A binder for this site on a Burkholderiales two-component system response regulator must suit two kinds of chemistry at once. Nonpolar side chains from helices and loops lie beside a cluster of acids and a lysine, and covering them displaces water that the charged groups are reluctant to lose. All structures and binding outcomes here come from computed models of the complex, not from measurement.

The target sequence is: MRTLFVEDNAELREQIGELLAEEGLAVVDCDCAEDALRLYTTQRFDLVITDVSLPQMSGIDLARAILRAQPGAWVVFLSGYALGENLSSFGPHVRALLKPFELEQLQALVEAVRASCSLRA

The starting design, a 63-residue minibinder, is: SARRDLKQIKLQYLLYQDLIDYYGKKIGDKEKAKELFKEEIKEAEKYIKILEKEVEKEEKENN

This is the structural model for those sequences.
């Protein structure tokens, strides 16, 4: 699965990127939503993982832009706050991990996305 | 395994530091933000040191 990962904290970006790669994901990371949106429009991604709190353009703003173009896109938010009951209003494949999340939670989300992609094969 | 446990605790440590930065900016008081997660940070630092030694032992024994 080709994955776009957006996180402005360099140490956290490196650590989570490594963990995602160990799960067998092809990870393209970046440090801001503006670059992520450019990458999304020029490449194909099966999964987008984005921090909510990004400089200038937020991860929520990024997800809105992606989902307008691709309503069925898989988007996972990494958030310091509960995003509440309205995740489904973003789209059918929108999920969130509340910081601080466990490695097992990240792994379970990746497997759920992988299972969904396999059903289309 | 010690390597998996180390990855888990390092992830937790970095997530707490990220939350401290977020709350510190939001409330304008880094010391209050640090206090919110003080015990979790101390525990994580303790286990990182323990697990790093365990991983180092395993690497030397595999040489």
């Amino acid at each position: 699965m080709r994955t776009l990962f957006v996180e402005d904290n360099a140490e956290l970006r490196e650590q989570i990127g490594e963990l995602l790669a160990e799960e067998g994901l092809a990870v393209v990371d970046c440090d801001c939503a503006e670059d992520a949106l450019r990458l999304y429009t020029t490449q194909r991604f099966d999964l987008v993982i984005t921090d909510v709190s990004l400089p200038q353009m937020s991860g929520i703003d990024l997800a809105r832009a992606i989902l307008r173009a691709q309503p069925g896109a898989w988007v996972v938010f990494l958030s310091g706050y509960a995003l509440g009951e309205n995740l489904s209003s973003f789209g059918p494949h929108v999920r969130a991990l509340l910081k601080p999340f466990e490695l097992e939670q990240l792994q379970a989300l990746v497997e759920a996305v992988r299972a969904s992609c396999s059903l289309r094969a | 395994s010690a390597r998996r446990d180390l990855k888990q605790i390092k992830l937790q440590y970095l997530l707490y530091q990220d939350l401290i930065d977020y709350y510190g900016k939001k409330i304008g008081d880094k010391e209050k933000a640090k206090e919110l997660f003080k015990e979790e940070i101390k525990e994580a630092e303790k286990y990182i040191k323990i697990l790093e030694k365990e991983v180092e032992k395993e690497e030397k024994e595999n040489n």

The binder meets the target through its first helix. Each trial modifies the current lead, the best design so far, and replacements carry forward only when they improve on it.

Trial 1 makes p.Asp18Trp. Binder Asp18 forms a salt bridge with target Lys99, hydrogen-bonds to Asn9 and touches Leu12, while lying near the acids Glu7 and Asp51. Given this replacement, the variant is expected to fall far short of the starting design in binding. No reliable pose emerges. Removing the charge could ease repulsion, but a bulky indole probably fits this polar spot poorly, and it cannot supply the salt bridge.

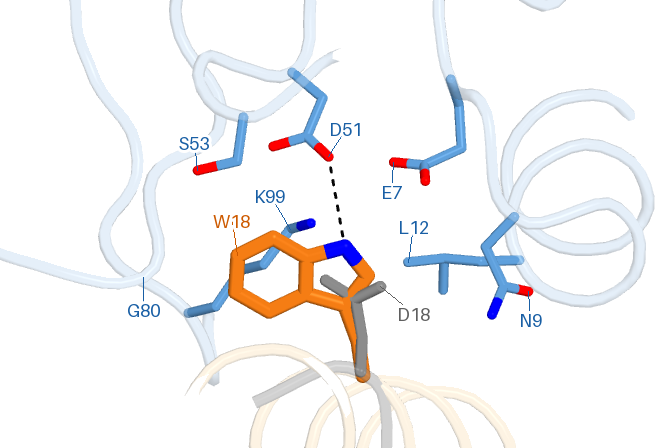
Replacement p.Asp18Trp is shown with the old side chain gray, the new one orange, and target residues including Glu7, Asn9, Asp51 and Lys99 blue. Throughout, dashed lines are the polar contacts of just the one model drawn; the description keeps to bonds found in a majority of the models.

Trial 2 makes p.Gln12Trp, where the glutamine hydrogen-bonds to the backbone of target Phe101. Introduced into this binder, it is a predicted setback for binding. Tryptophan keeps that bond and rests against target Pro100 and Glu102, but binder Gln8 loses its hydrogen bond to Glu102. The large ring may disturb its neighbor one helical turn away.

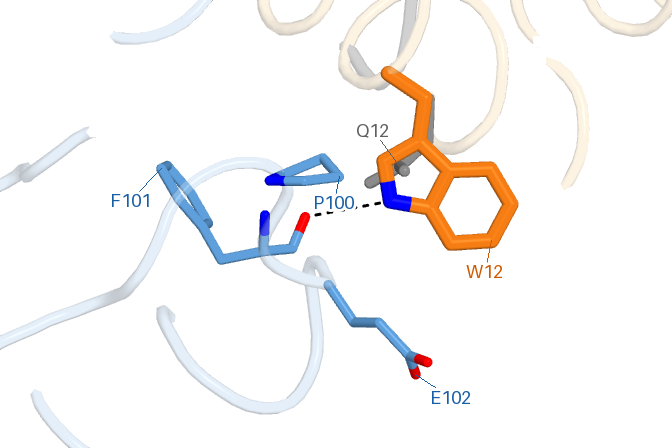
Replacement p.Gln12Trp appears with target Pro100, Phe101 and Glu102.

Trial 3 makes p.Gln8Asn. Binder Gln8 hydrogen-bonds to target Glu102 and the backbone of Leu103. Compared with the starting design, the replacement produces tighter predicted binding, and this variant becomes the current lead. Asparagine keeps both bonds and adds packing against Leu103. Being one methylene shorter, it plausibly allows a closer fit with less flexibility to lose.

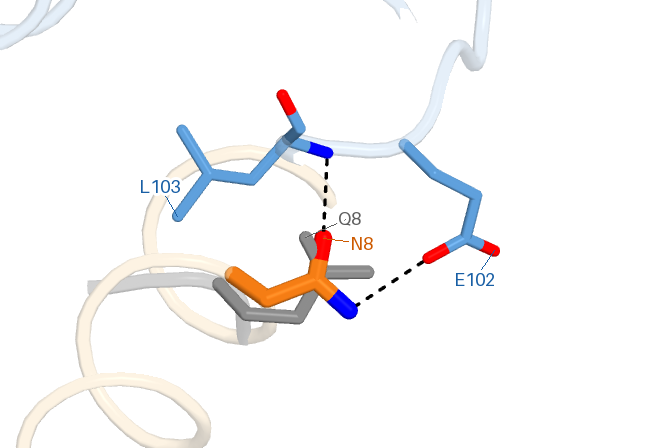
Replacement p.Gln8Asn appears with target Glu102 and Leu103.

Trial 4 makes p.Arg4Met, removing an arginine that hydrogen-bonds to target Gln107. Its modelled effect is to leave binding about as it is, so Arg4 stays. Methionine only grazes target Leu103 and Gln107. The hydrogen bond seems to contribute little, perhaps because water competes for it at the edge of the interface.

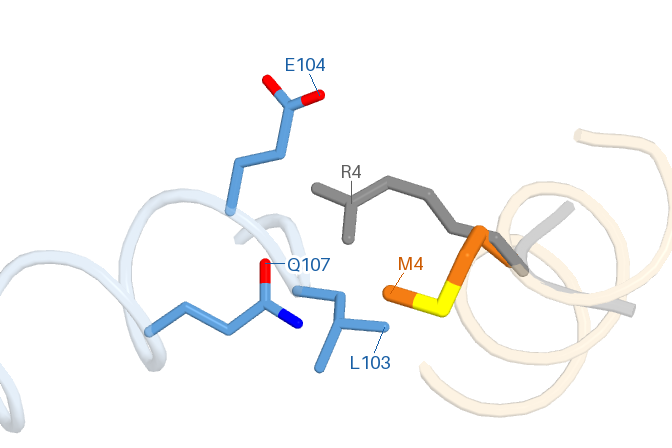
Replacement p.Arg4Met appears with target Leu103, Glu104 and Gln107.

Trial 5 makes p.Leu19Lys, at a leucine resting against target Lys99. The variant behaves in the prediction as a compromised binder. The new lysine hydrogen-bonds to the backbone of Lys99, but the packing disappears. That bond probably fails to repay the lost nonpolar contact and the cost of bringing two positive residues together.

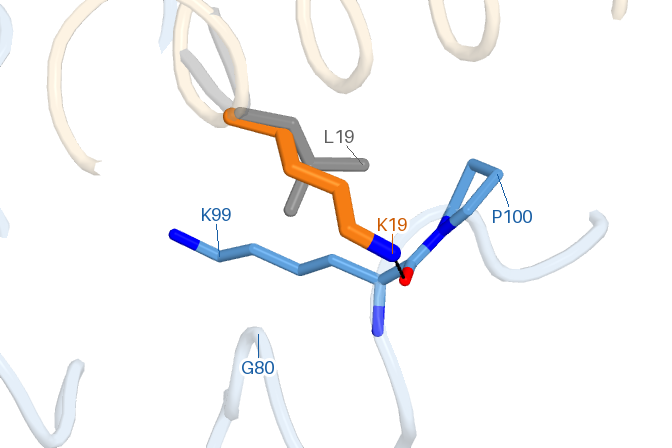
Replacement p.Leu19Lys appears with target Gly80, Lys99 and Pro100.

Trial 6 combines p.Lys7Arg, p.Leu11Tyr, p.Tyr16Phe and p.Leu19Ile. Binder Lys7 touches target Leu19 and pairs with Glu22, while binder Leu11 nestles among target Ile16, Leu19, Phe101 and Leu103. Binder Tyr16 and Leu19 touch target Pro100 and Lys99, respectively. If the binder takes on these replacements, its engagement is predicted to be severely impaired. The model finds no dependable placement. Tyrosine may overfill the nonpolar pocket around position 11, though no single cause is isolated.

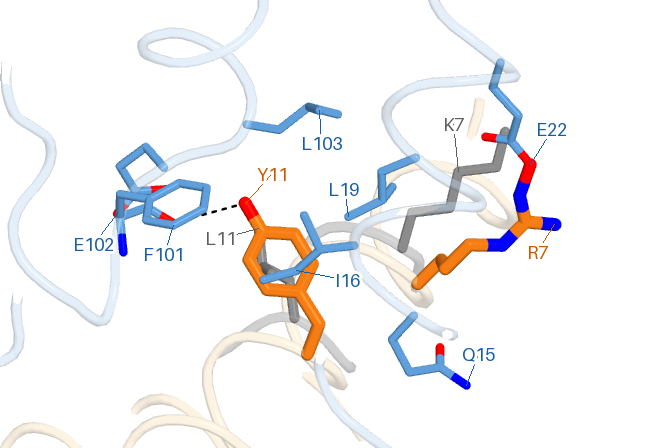
Replacements p.Leu11Tyr and p.Lys7Arg appear with target Ile16, Leu19, Glu22, Phe101 and Leu103.

Trial 7 combines p.Lys7Gly, p.Leu11Ala, p.Gln12Met and p.Leu15Lys. Binder Lys7 and Leu11 have the contacts just described, Gln12 now only brushes target Phe101 and Glu102, and binder Leu15 lies against target Leu12, Lys99, Pro100 and Phe101. Given these replacements, the variant is expected to bind far less well than the current lead. Its pose is uncertain. Plausible causes include a cavity left by alanine, a buried lysine charge and a helix loosened by glycine.

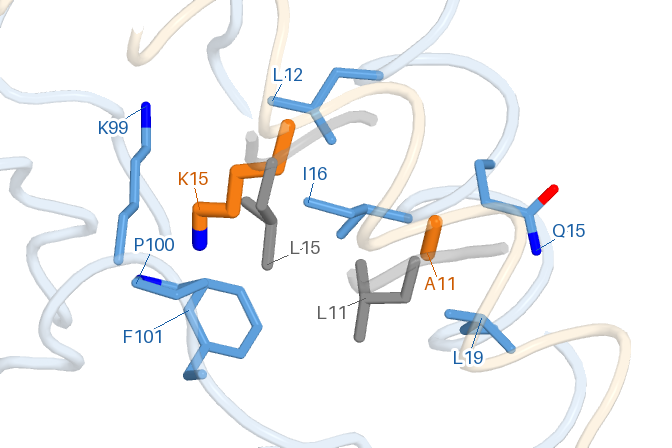
Replacements p.Leu11Ala and p.Leu15Lys are laid onto the earlier design's pose, with target Leu12, Ile16, Leu19 and Phe101.

Trial 8 combines p.Gln12Leu, p.Leu14Phe, p.Leu15Gln and p.Ile20Val. Binder Gln12 and Leu15 sit as before, Leu14 touches target Glu11, Leu12 and Gln15, and binder Ile20 has no consistent target contact. Together the replacements are a predicted improvement for binding, and all four join Asn8 in the current lead.

Binder Leu12 now rests on target Glu102, Phe14 keeps its predecessor's partners, and Val20 remains out of contact. Binder Gln15 still packs against target Leu12, Pro100 and Phe101, and adds a hydrogen bond to the Phe101 backbone. Elsewhere, binder Arg4 and Leu11 gain contact with target Leu103 and Glu102, respectively, while binder Asp18 nears another acid, target Asp8. Satisfying a backbone group while retaining packing could explain the gain, but the credit belongs to the set.

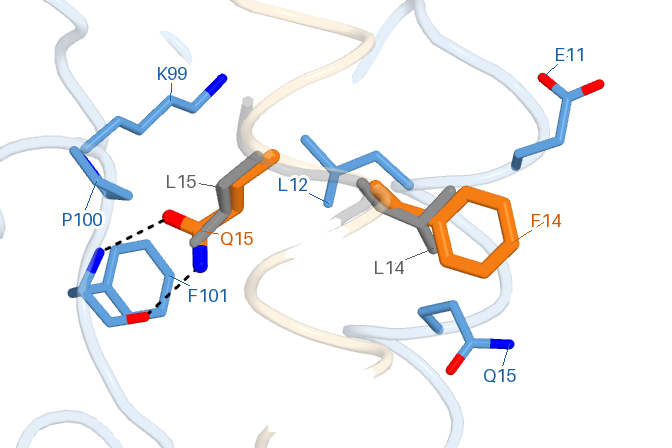
Replacements p.Leu15Gln and p.Leu14Phe appear with target Glu11, Leu12, Gln15, Pro100 and Phe101.

Trial 9 combines p.Arg4Lys, p.Lys7Glu, p.Leu12Met and p.Asp18Asn. Binder Arg4 contacts target Leu103 and Gln107, binder Leu12 touches target Glu102, and binder Lys7 and Asp18 form salt bridges with target Glu22 and Lys99. Compared with the current lead, the set produces much looser predicted binding. Binder Met12 adds contact with target Pro100, but Lys4 lacks the bond to target Gln107, and binder Glu7 faces the like charge of target Glu22. Binder Asn18 hydrogen-bonds to target Lys99 and loses Asn9. Losing both salt bridges is a likely, though unisolated, cause.

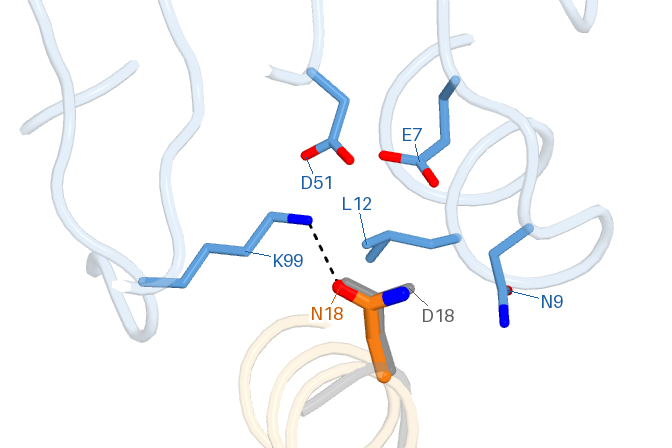
Replacement p.Asp18Asn appears with target Glu7, Asn9, Leu12, Asp51 and Lys99.

Trial 10 makes p.Leu11Met, at the leucine surrounded by target Ile16, Leu19, Phe101, Glu102 and Leu103. Its computed effect is to weaken binding greatly. Methionine touches the same residues, yet farther along the helix binder Asp18 loses its hydrogen bond and packing with target Asn9, and binder Tyr22 loses target Ser53. This suggests that leucine's branched shape seats the whole helix in a way that the longer, unbranched chain cannot.

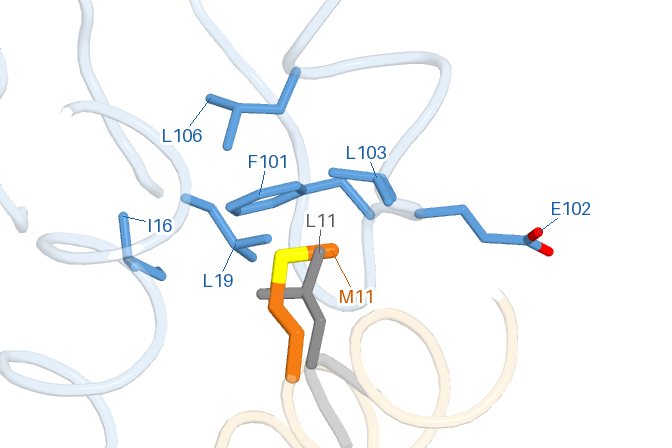
Replacement p.Leu11Met appears with target Ile16, Leu19, Phe101, Leu103 and Leu106.

Trial 11 makes p.Tyr47Arg in the binder's second helix, where the tyrosine has no lasting contact with the target. The modelled variant behaves as a binder roughly equivalent to the current lead, which is retained. Arginine also stays clear of the target, which probably explains the indifference, although binder Asp18 is no longer close to target Asp8.

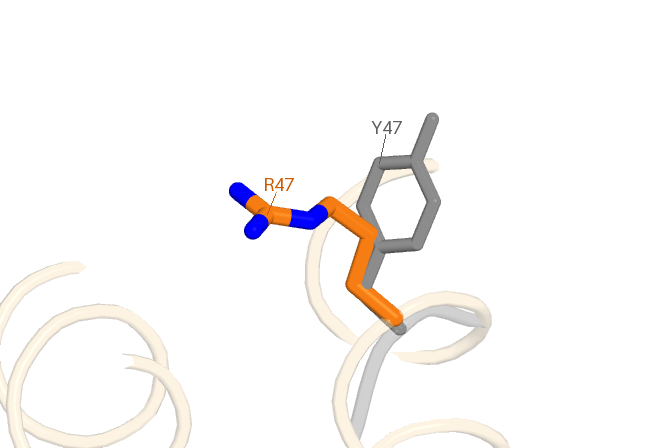
Replacement p.Tyr47Arg appears with no target residue near enough to draw.

Trial 12 makes p.Phe14Val, where the ring lies across target Glu11, Leu12 and Gln15. If the binder takes on this replacement, its engagement is expected to be preserved, so the current lead stands. Valine reaches target Glu11 and Leu12 but not Gln15. Binder Leu11 also loses target Glu102, and binder Gln15 loses target Leu12. A small nonpolar side chain apparently suffices, making the aromatic ring an unlikely sole source of the gain in trial 8.

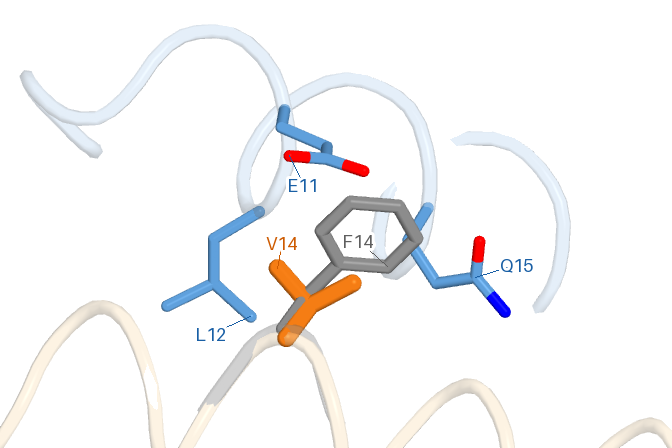
Replacement p.Phe14Val appears with target Glu11, Leu12 and Gln15.

Trial 13 combines p.Leu11Arg, p.Gln15Asn, p.Asp18Glu and p.Leu19Val. Binder Leu11 fills its pocket, Gln15 bonds to target Phe101, Asp18 pairs with target Lys99, and binder Leu19 touches target Lys99 and Pro100. Given these replacements, the variant is expected to fall far below the current lead in binding. The pose changes: binder Arg11 meets target Gly91 and Pro92, Asn15 bonds to the backbone of target Val94, Glu18 pairs with target Arg95, and Val19 touches target Ala108, Leu109 and Ala112. Possibly the original pocket cannot accept arginine, and the new contacts are poor compensation.

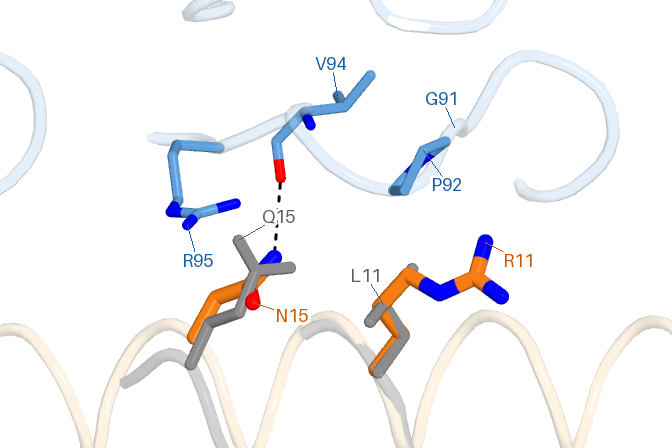
Replacements p.Leu11Arg and p.Gln15Asn appear with target Gly91, Pro92, Val94 and Arg95, the earlier binder laid onto the variant's pose.

Trial 14 combines p.Arg4Leu, p.Leu12Met, p.Phe14Val and p.Tyr22Phe. Binder Arg4, Leu12 and Phe14 have the partners already described, and Tyr22 leans on target Ser53 and Tyr81. Introduced together, these are a predicted neutral change for binding, and none is kept. Binder Leu4 makes only glancing contact and Val14 loses target Gln15, while Met12 adds target Pro100 and Phe22 adds target Gly80. The hydroxyl at position 22 seems dispensable, although gains and losses could be cancelling.

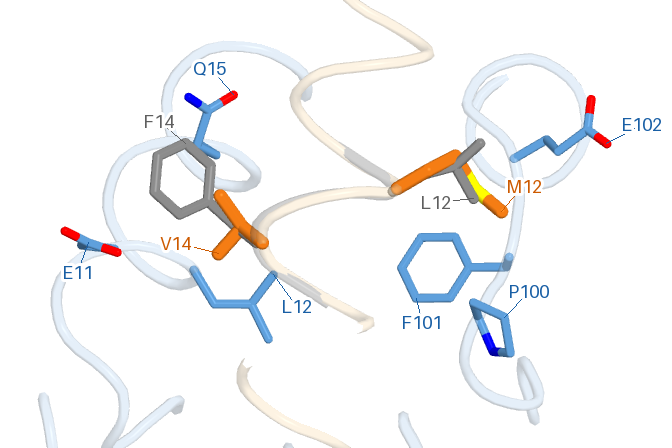
Replacements p.Phe14Val and p.Leu12Met appear with target Glu11, Leu12, Gln15, Pro100 and Glu102.

Trial 15 combines p.Arg4Met, p.Phe14Val, p.Tyr22Phe and p.Glu31Lys. The first three positions start with the same contacts as before, and Glu31, in the binder's second helix, has no regular target partner. Compared with the current lead, the set produces about equivalent computed binding and is not adopted. Binder Met4 skims the target, Val14 and Phe22 sit as in trial 14, and Lys31 finds no partner. The charge reversal is probably too remote to matter.

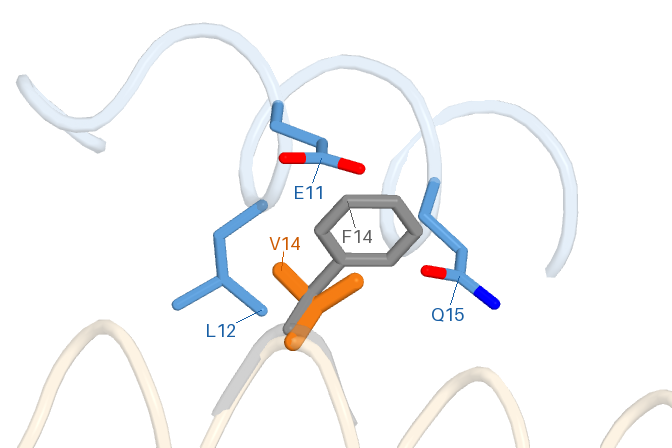
Replacement p.Phe14Val is drawn beside target Glu11, Leu12 and Gln15.

Trial 16 makes p.Arg4Leu alone. The arginine lies against target Leu103 and hydrogen-bonds to Gln107. The predicted effect is to leave binding essentially unchanged, and the current lead remains. Leucine scarcely reaches Leu103 and cannot form the bond, supporting the inference that position 4 contributes little.

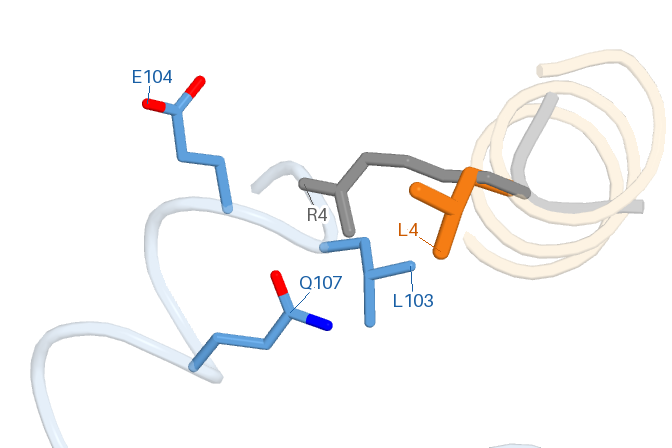
Replacement p.Arg4Leu appears with target Leu103, Glu104 and Gln107.

Trial 17 combines p.Asn8His, p.Phe14Asn, p.Gln15Met and p.Tyr23Phe. Binder Asn8, Gln15 and Tyr23 hydrogen-bond to the target backbone at Leu103, Phe101 and Gly80, respectively, and binder Phe14 covers target Glu11, Leu12 and Gln15. The variant behaves in the model as a severely compromised binder. Those backbone bonds vanish, although Met15 still packs and Asn14 bonds to target Gln15. Binder Arg4 loses its contacts, and Lys7 leaves target Leu19 while gaining a salt bridge with target Glu18. Collectively, the backbone bonds may hold the helix in register.

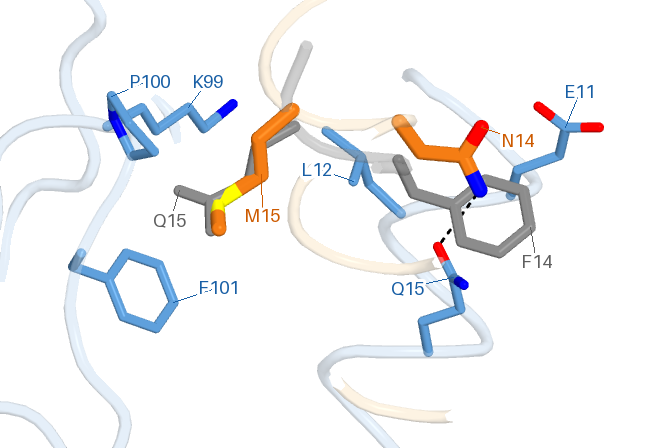
Replacements p.Gln15Met and p.Phe14Asn appear with target Glu11, Leu12, Gln15, Pro100 and Phe101.

Trial 18 combines p.Lys7Glu, p.Asn8Asp, p.Leu11Phe and p.Leu19Ile. Binder Lys7 pairs with target Glu22, Asn8 bonds to target Leu103, Leu11 occupies its pocket, and binder Leu19 touches target Lys99 and Pro100. If the binder takes on these replacements, its engagement is expected to be greatly impaired. It adopts a different pose, with Glu7 grazing target Ser88 and Asp8 bonding to the target backbone at Gly84, Asn86 and Leu87. Binder Phe11 meets target Leu87, Ser88 and Val94, and Ile19 meets target Ala108 and Leu109. Added negative charge and a larger ring may jointly disfavor the original site.

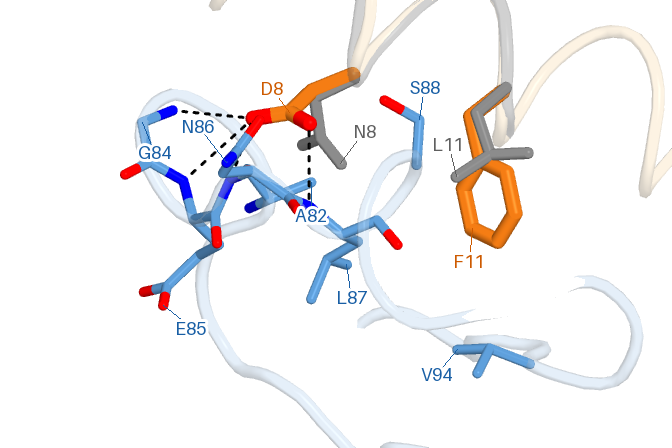
Replacements p.Leu11Phe and p.Asn8Asp appear with target Gly84, Asn86, Leu87, Ser88 and Val94, the earlier binder laid onto the variant's pose.

The best design overall comes from trial 8 and carries p.Gln8Asn, p.Gln12Leu, p.Leu14Phe, p.Leu15Gln and p.Ile20Val. It is predicted to bind far better than the starting design, through a confidently modelled interface.

Its sequence is: SARRDLKNIKLLYFQYQDLVDYYGKKIGDKEKAKELFKEEIKEAEKYIKILEKEVEKEEKENN

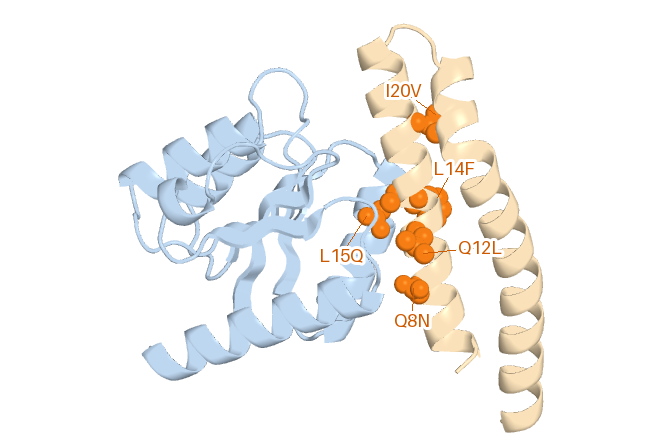
The final complex shows the target in pale blue and the binder in pale orange, with side chains that differ from the start as orange spheres.

For this target, the predictions favor a helix anchored by leucine at binder position 11, in the nonpolar pocket, and aspartate at 18, beside target Lys99 and Asn9. They prefer asparagine to glutamine at binder position 8, and leucine to lysine at 19. Combined replacements give less direct support to glutamine at 15 and tyrosine at 23, which bond to the target backbone, and to lysine at 7, opposite target Glu22. Binder position 4 is permissive, while 12 appears to accept medium-sized chains, 14 small or large nonpolar ones, and 22 either tyrosine or phenylalanine. The predictions argue against tryptophan at 12 or 18, giving up the salt bridges or backbone bonds together, and even so mild a change as methionine at 11.